# Side-chain replacements in a minibinder against a LigA domain protein

The target was the extradiol ring-cleavage dioxygenase LigAB LigA subunit domain-containing protein from Sphingomonadales.

Target sequence: MSCGSVEQLLYDVSTSRSRREAFCQNPKEAVGKYALTDPEQNMVVGLNVEDLFEYGINPMLLMGFWTSVRGPQSMPEYLARVPDLASRLEASSG

Starting minibinder: SMRAELRRLERAFERVKRELREVSRKDALLRNMIAGIEYVVENSDDIRLKIAILAAFLNIVREGLPQWLRFHRRHQRELEAAEGQ

A model of the two together, with the target as the first chain:
């Protein structure tokens, strides 16, 4: 159930410039407006995308959120943080 | 060979971009994600990195697009209802 609130936050930040700016300026205050557990808040504030991926957040939302916040040049770092993508592809194909 | 695999993945990426063109025009999240992939493909000399990011993108779309589209369509209906107000 909390996953839905996390996904709503990620979507809002990714699609609204004002919400994205607020998140970047004070991430703790921005996430506090959503009904998130403390672990969920910590994962989002810390940009812990590997933890969010393992938690079950939609991977399109995660990659889009990362790119929206960090910019397109950050994609090599995203791939380094989420090294399981290749193995996820193999398991999904099997 | 890695060059053959890269060409295959680049063709698949272009196909997916065409299929998603209408949605990406209306959705900044998807548009930004695609821009990140394009940055790596256009600016990196690292063939292994290009293969990895293209494969990751295609996997993420295959796994996440169906559920994301339901979310997206719900959001679009909410925007249309608000416009009617």
């Amino acid at each position: 159930m909390s996953c839905g609130s996390v996904e709503q936050l990620l979507y809002d930040v990714s699609t609204s410039r004002s919400r994205r700016e607020a998140f970047c300026q004070n991430p703790k205050e921005a996430v506090g407006k959503y009904a998130l557990t403390d672990p969920e808040q910590n994962m989002v504030v810390g940009l812990n995308v590997e933890d969010l991926f393992e938690y079950g957040i939609n991977p399109m939302l995660l990659m889009g959120f990362w790119t929206s916040v960090r910019g397109p040049q950050s994609m090599p770092e995203y791939l380094a943080r989420v090294p399981d993508l290749a193995s996820r592809l193999e398991a999904s194909s099997g | 060979s890695m060059r053959a695999e890269l060409r295959r993945l680049e063709r698949a990426f272009e196909r997916v971009k065409r299929e998603l063109r209408e949605v990406s025009r209306k959705d900044a999240l998807l548009r930004n994600m695609i821009a990140g992939i394009e940055y790596v493909v256009e600016n990196s000399d690292d063939i292994r990195l290009k293969i990895a990011i293209l494969a990751a993108f295609l996997n993420i779309v295959r796994e996440g697009l169906p559920q994301w589209l339901r979310f997206h369509r719900r959001h679009q209906r909410e925007l249309e209802a608000a416009e009617g107000q």

Nothing was measured in the laboratory: every structure and every outcome was a computed prediction.

## The surface around target Y11

The first step, L29S, replaced a leucine in binder helix 2 that lay against target Y11, S14, L61 and G64. The variant outperformed the starting sequence in silico and became the working design. Serine retained only the contact with S14, while binder V61 gained one with target M60. Removing bulk here may have let the binder settle more favorably elsewhere.

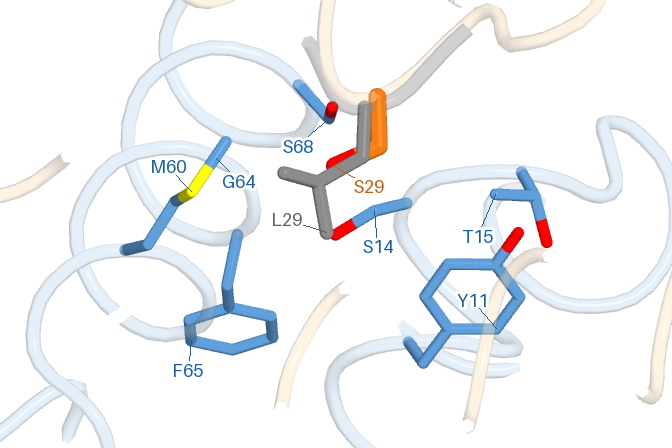
L29S is shown near target Y11, S14, M60 and G64, with the old side chain gray, the new one orange and target residues blue. In every panel, a dashed line is a polar contact in that particular model; a bond that most other predictions lack is treated as absent in the text.

In helix 3, H72I replaced a histidine that only grazed target Y11. It underperformed the working design by a wide margin and was discarded. Isoleucine packed against Y11, but binder S29, M33 and W68 lost their contacts with target S14, G64 and L61, respectively. The β-branched side chain possibly disturbed the helix or its seating on the target.

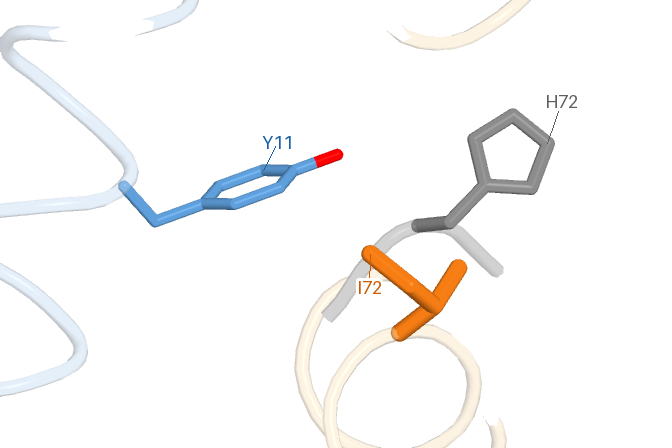
H72I is shown beside target Y11.

The neighboring replacement F71L removed a ring that rested on target E7, Q8, Y11 and L61. This variant underperformed in silico, so phenylalanine stayed. Of those partners, leucine reached only Y11 and L61, although binder E63 gained a contact with target L89. The reach of an aromatic ring toward E7 and Q8 probably mattered.

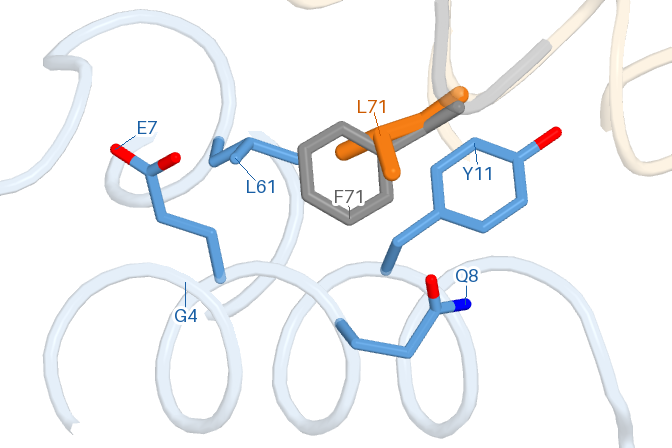
F71L is shown among target E7, Q8, Y11 and L61.

## The surface around target M60 and M63

The next step paired N32L in helix 2 with F57Y in helix 3. The asparagine had packed against target S68 and hydrogen-bonded to it, while the phenylalanine had brushed target M63. The pair underperformed the working design and was dropped. Leucine touched S68 without the hydrogen bond, tyrosine found no consistent partner, and binder I53 and V61 lost contact with target M75 and M60, respectively. The missing bond was a plausible cause, but neither replacement was tested alone.

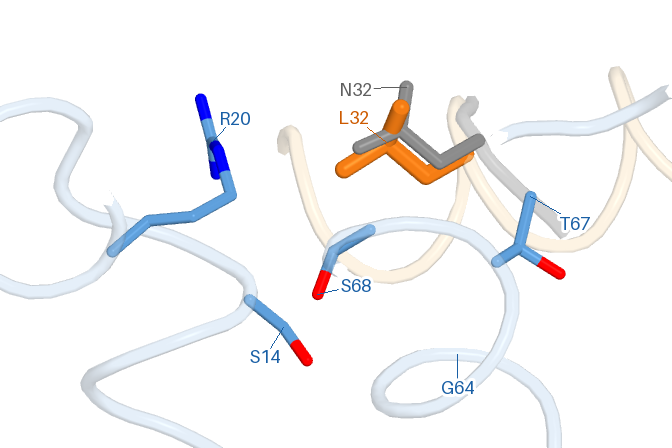
N32L is shown near target G64, T67 and S68.

I60A shortened a helix 3 side chain that contacted target P59, M60, M63 and L85. In silico it outperformed the working design by a large margin, and it was carried forward. Alanine kept only P59 and L85 as partners. Since less contact gave a better result, isoleucine had probably been too bulky for this hydrophobic site. Alanine's preference for helices may also have helped.

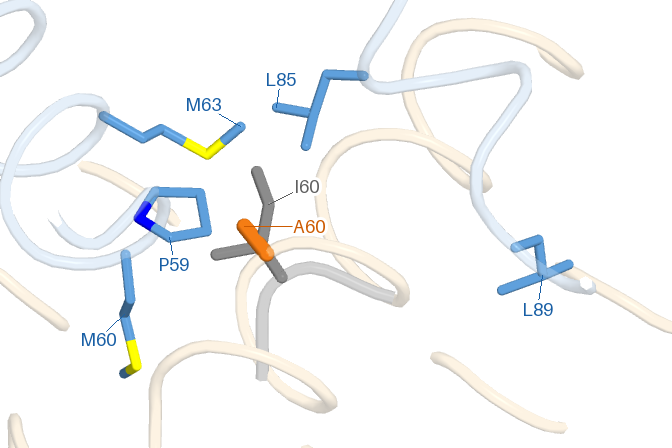
I60A is shown among target P59, M60, M63 and L85.

I53A and W68Y were then made together in helix 3. The isoleucine had rested on target M75 and L79, and the tryptophan on target Y11, M60 and L61. The combination outperformed the working design and took its place. Tyrosine kept the tryptophan's partners, whereas alanine only skimmed L79, which binder A52 no longer contacted. In helix 2, binder I37 and V40 now packed against target M75, and binder M33 formed a backbone hydrogen bond to target T67. Smaller side chains may have allowed helix 2 to approach, although the gain could not be assigned to either replacement.

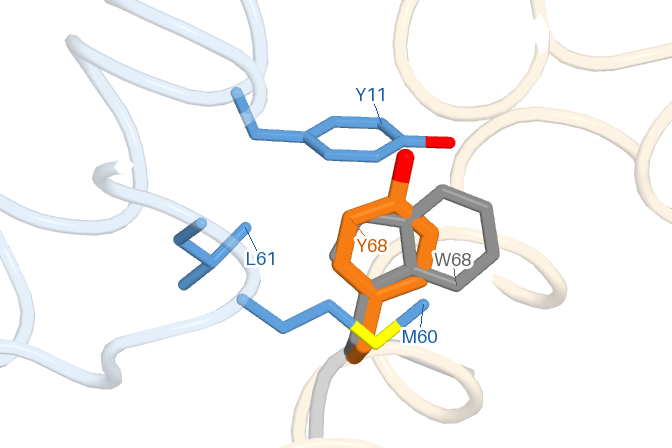
W68Y is shown against target Y11, M60 and L61.

M33Q in helix 2 was combined with A55L in helix 3. The methionine had lain across target M60, M63 and G64, and the alanine against target A86. Predicted performance was about the same, and neither replacement was kept. Both new residues preserved those contacts, and glutamine added a hydrogen bond to the backbone of target M60. That bond may only have repaid the cost of burying an amide, or the two replacements may have offset each other.

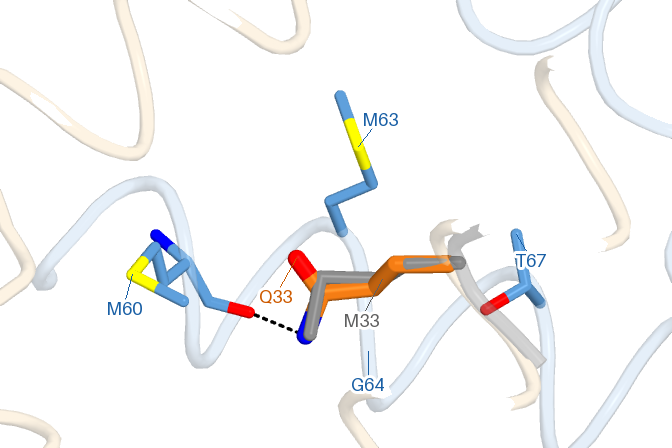
M33Q is shown with target M60, M63, G64 and T67.

A60E put a charge in place of the helix 3 alanine, which by then touched target P59, M60 and L85. The variant underperformed in silico, and alanine remained. Glutamate contacted target P59, M63 and L85 and hydrogen-bonded to target Y78. However, binder A55 lost target A86, and binder A56 lost both L85 and A86. As with isoleucine, a larger side chain seemed to hinder a close fit, here with the likely added cost of burying a carboxylate.

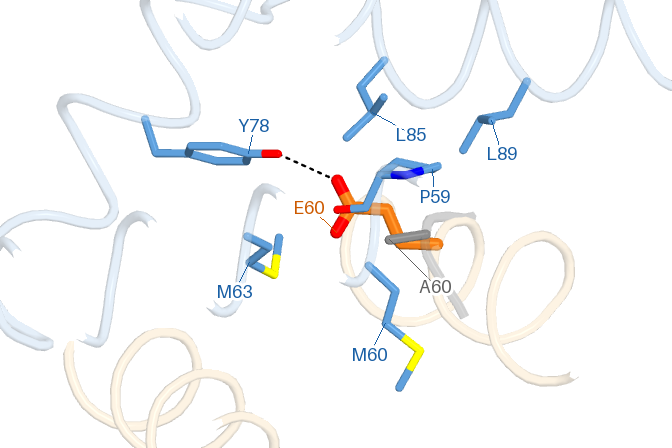
A60E is shown among target P59, M60, M63, Y78 and L85.

## The target helix from E7 to T15

Farther along helix 3, H75Y replaced a histidine that leaned on target Y11. The variant roughly matched the working design and was not adopted. Tyrosine touched target T15 as well as Y11, but this extra packing apparently added little.

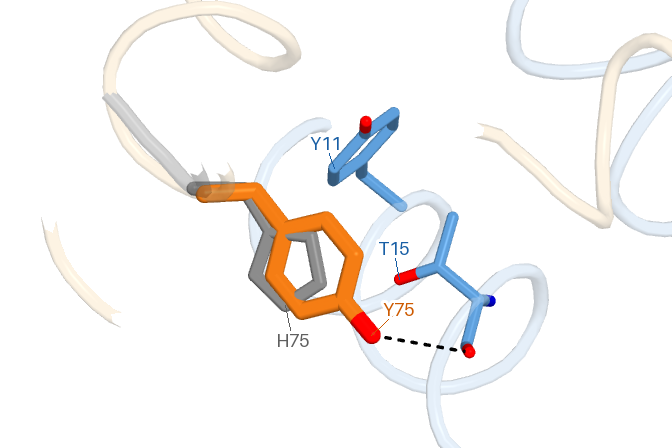
H75Y is shown beside target Y11 and T15.

H72F and H75R together replaced both histidines near target Y11, the first in marginal contact with it and the second packed against it. No clear difference emerged in silico, and the histidines stayed. Phenylalanine still only grazed Y11, while arginine contacted target Y11 and T15 and hydrogen-bonded to the T15 backbone. Binder D27 also gained packing against Y11. Tolerance of phenylalanine suggested that isoleucine's shape, more than its hydrophobicity, had been the problem at position 72, though the surrounding sequence now differed.

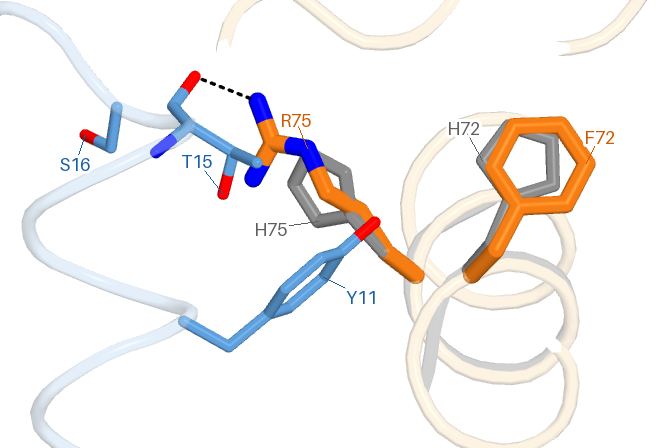
H75R and H72F are shown near target Y11, T15 and S16.

F71Y added a hydroxyl to the helix 3 ring that covered target E7, Q8, Y11 and L61. It performed on a par with the working design, which was left unchanged. Tyrosine preserved all that packing and hydrogen-bonded to E7. Taken with the leucine variant, this pointed to the ring as the useful feature, with the hydroxyl optional.

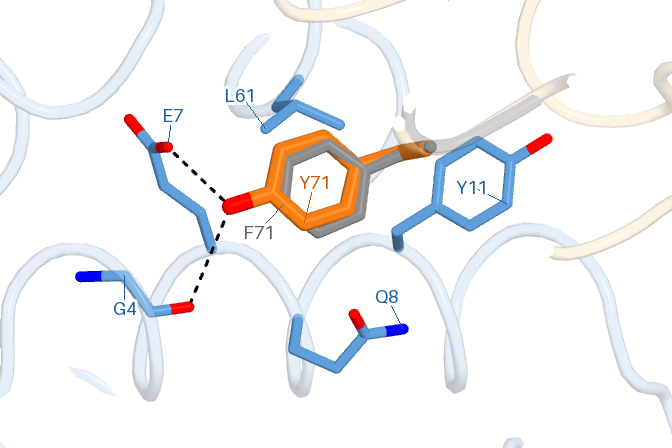
F71Y is shown among target E7, Q8, Y11 and L61.

## The edges near target L89, M60 and T15

R62N shortened a helix 3 arginine that made only glancing contact with target L89. The prediction hardly moved, and the replacement was set aside. Asparagine had no persistent contact with the target, so the arginine had probably contributed little.

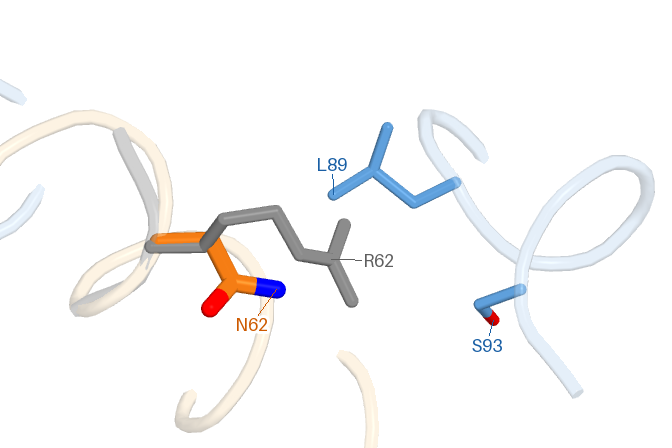
R62N is shown near target L89 and S93.

R62Q exchanged the same arginine, at the fringe of target L89, for a longer amide. This variant also tied with the working design and was not retained. Glutamine merely brushed target E90, consistent with a position outside the main interface.

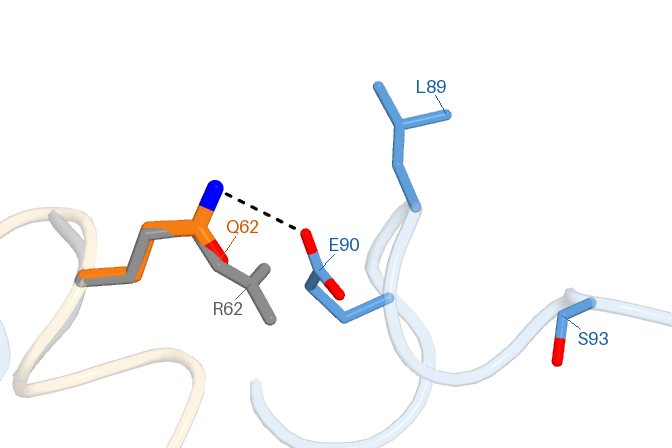
R62Q is shown near target L89, E90 and S93.

L65G removed a helix 3 side chain that rested on target M60. In silico the variant neither outperformed nor underperformed the working design, and leucine stayed. Glycine scarcely reached M60, binder M33 lost its backbone bond to target T67, and binder E63 lost contact with target P59. The contacts did not explain why these losses were tolerated.

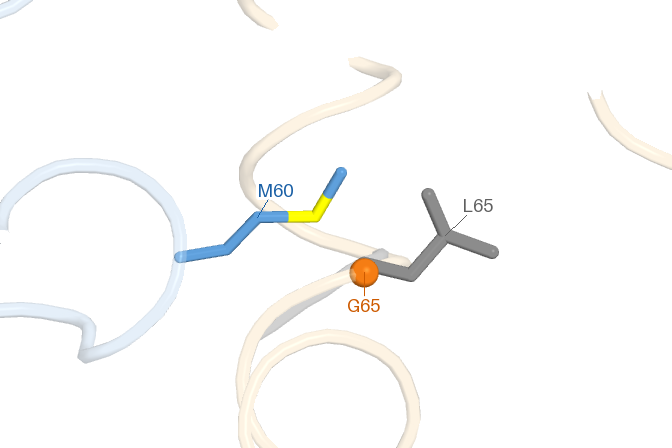
L65G is shown beside target M60.

L65E placed an acid where that leucine met target M60. The outcome was again level, leaving the working design as it was. Glutamate made only slight contact with M60, which, as with glycine, suggested that packing from this position was dispensable.

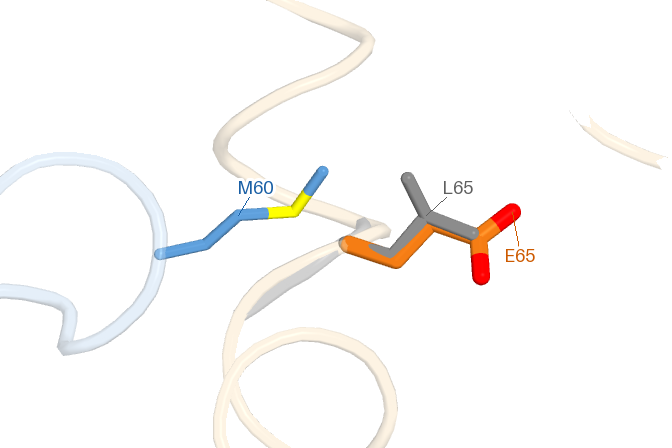
L65E is shown beside target M60.

H75N exchanged the helix 3 histidine lying against target Y11 for a small amide. Computed performance held steady, and the replacement was not carried forward. Asparagine still packed against Y11. Every residue tried here kept that contact, which may explain their similar outcomes.

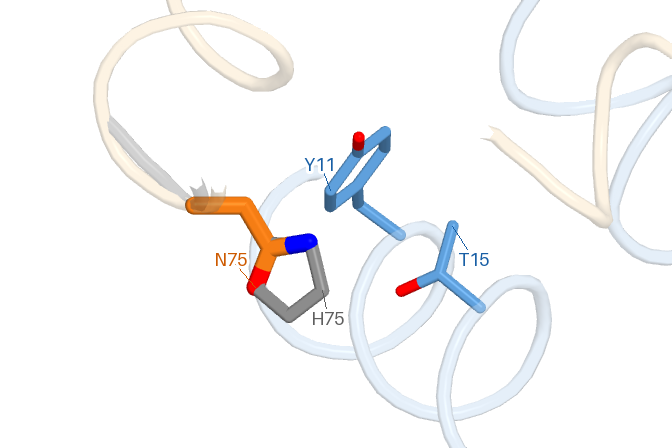
H75N is shown near target Y11 and T15.

In the loop before helix 2, D27Y replaced an aspartate that hydrogen-bonded to target Y11. The variant heavily underperformed in silico and was rejected. Tyrosine lost that bond and lay against target T15 instead. Binder A55 gained contact with target L89, but binder A56 and V61 lost target A86 and M60, respectively, and binder N59 lost its bond to the backbone of target L85. These distant changes suggested that the short aspartate had helped position the whole binder.

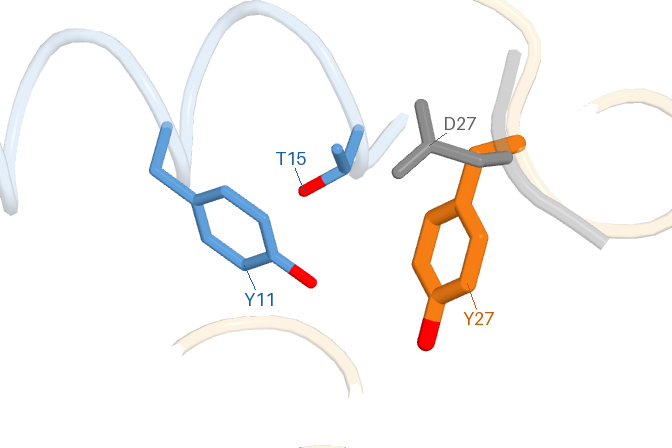
D27Y is shown near target Y11 and T15.

## The interface as a whole

The best design carried L29S, I53A, I60A and W68Y. It far outperformed the starting sequence in silico, and its interface was predicted with confidence.

Final minibinder: SMRAELRRLERAFERVKRELREVSRKDASLRNMIAGIEYVVENSDDIRLKIAALAAFLNAVREGLPQYLRFHRRHQRELEAAEGQ

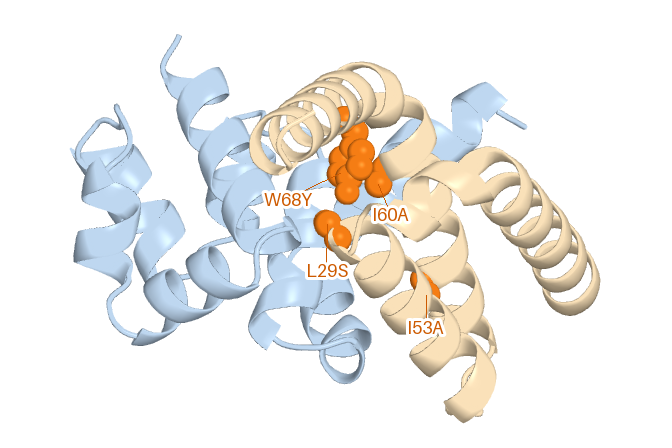
The final complex is shown with the target pale blue, the binder pale orange and side chains that differ from the start as orange spheres.

The predictions favored a binder that covered the hydrophobic surface around target M60 without crowding it. The clearest preferences were for small side chains: alanine at binder position 60, facing target P59, M60 and L85, and serine at position 29, beside target S14. Alanine at 53 and tyrosine at 68 were favored as a pair. Around target Y11, the predictions preferred an aromatic ring at binder position 71 and a hydrogen-bonding aspartate at 27. Support for binder N32, bonded to target S68, was less direct.

Binder positions 62, 65 and 75 tolerated every replacement tried, and added hydrogen bonds did not by themselves improve a design. The predictions disfavored bulk or an acidic group at 60, isoleucine at 72, loss of the ring at 71, tyrosine at 27, and N32L combined with F57Y.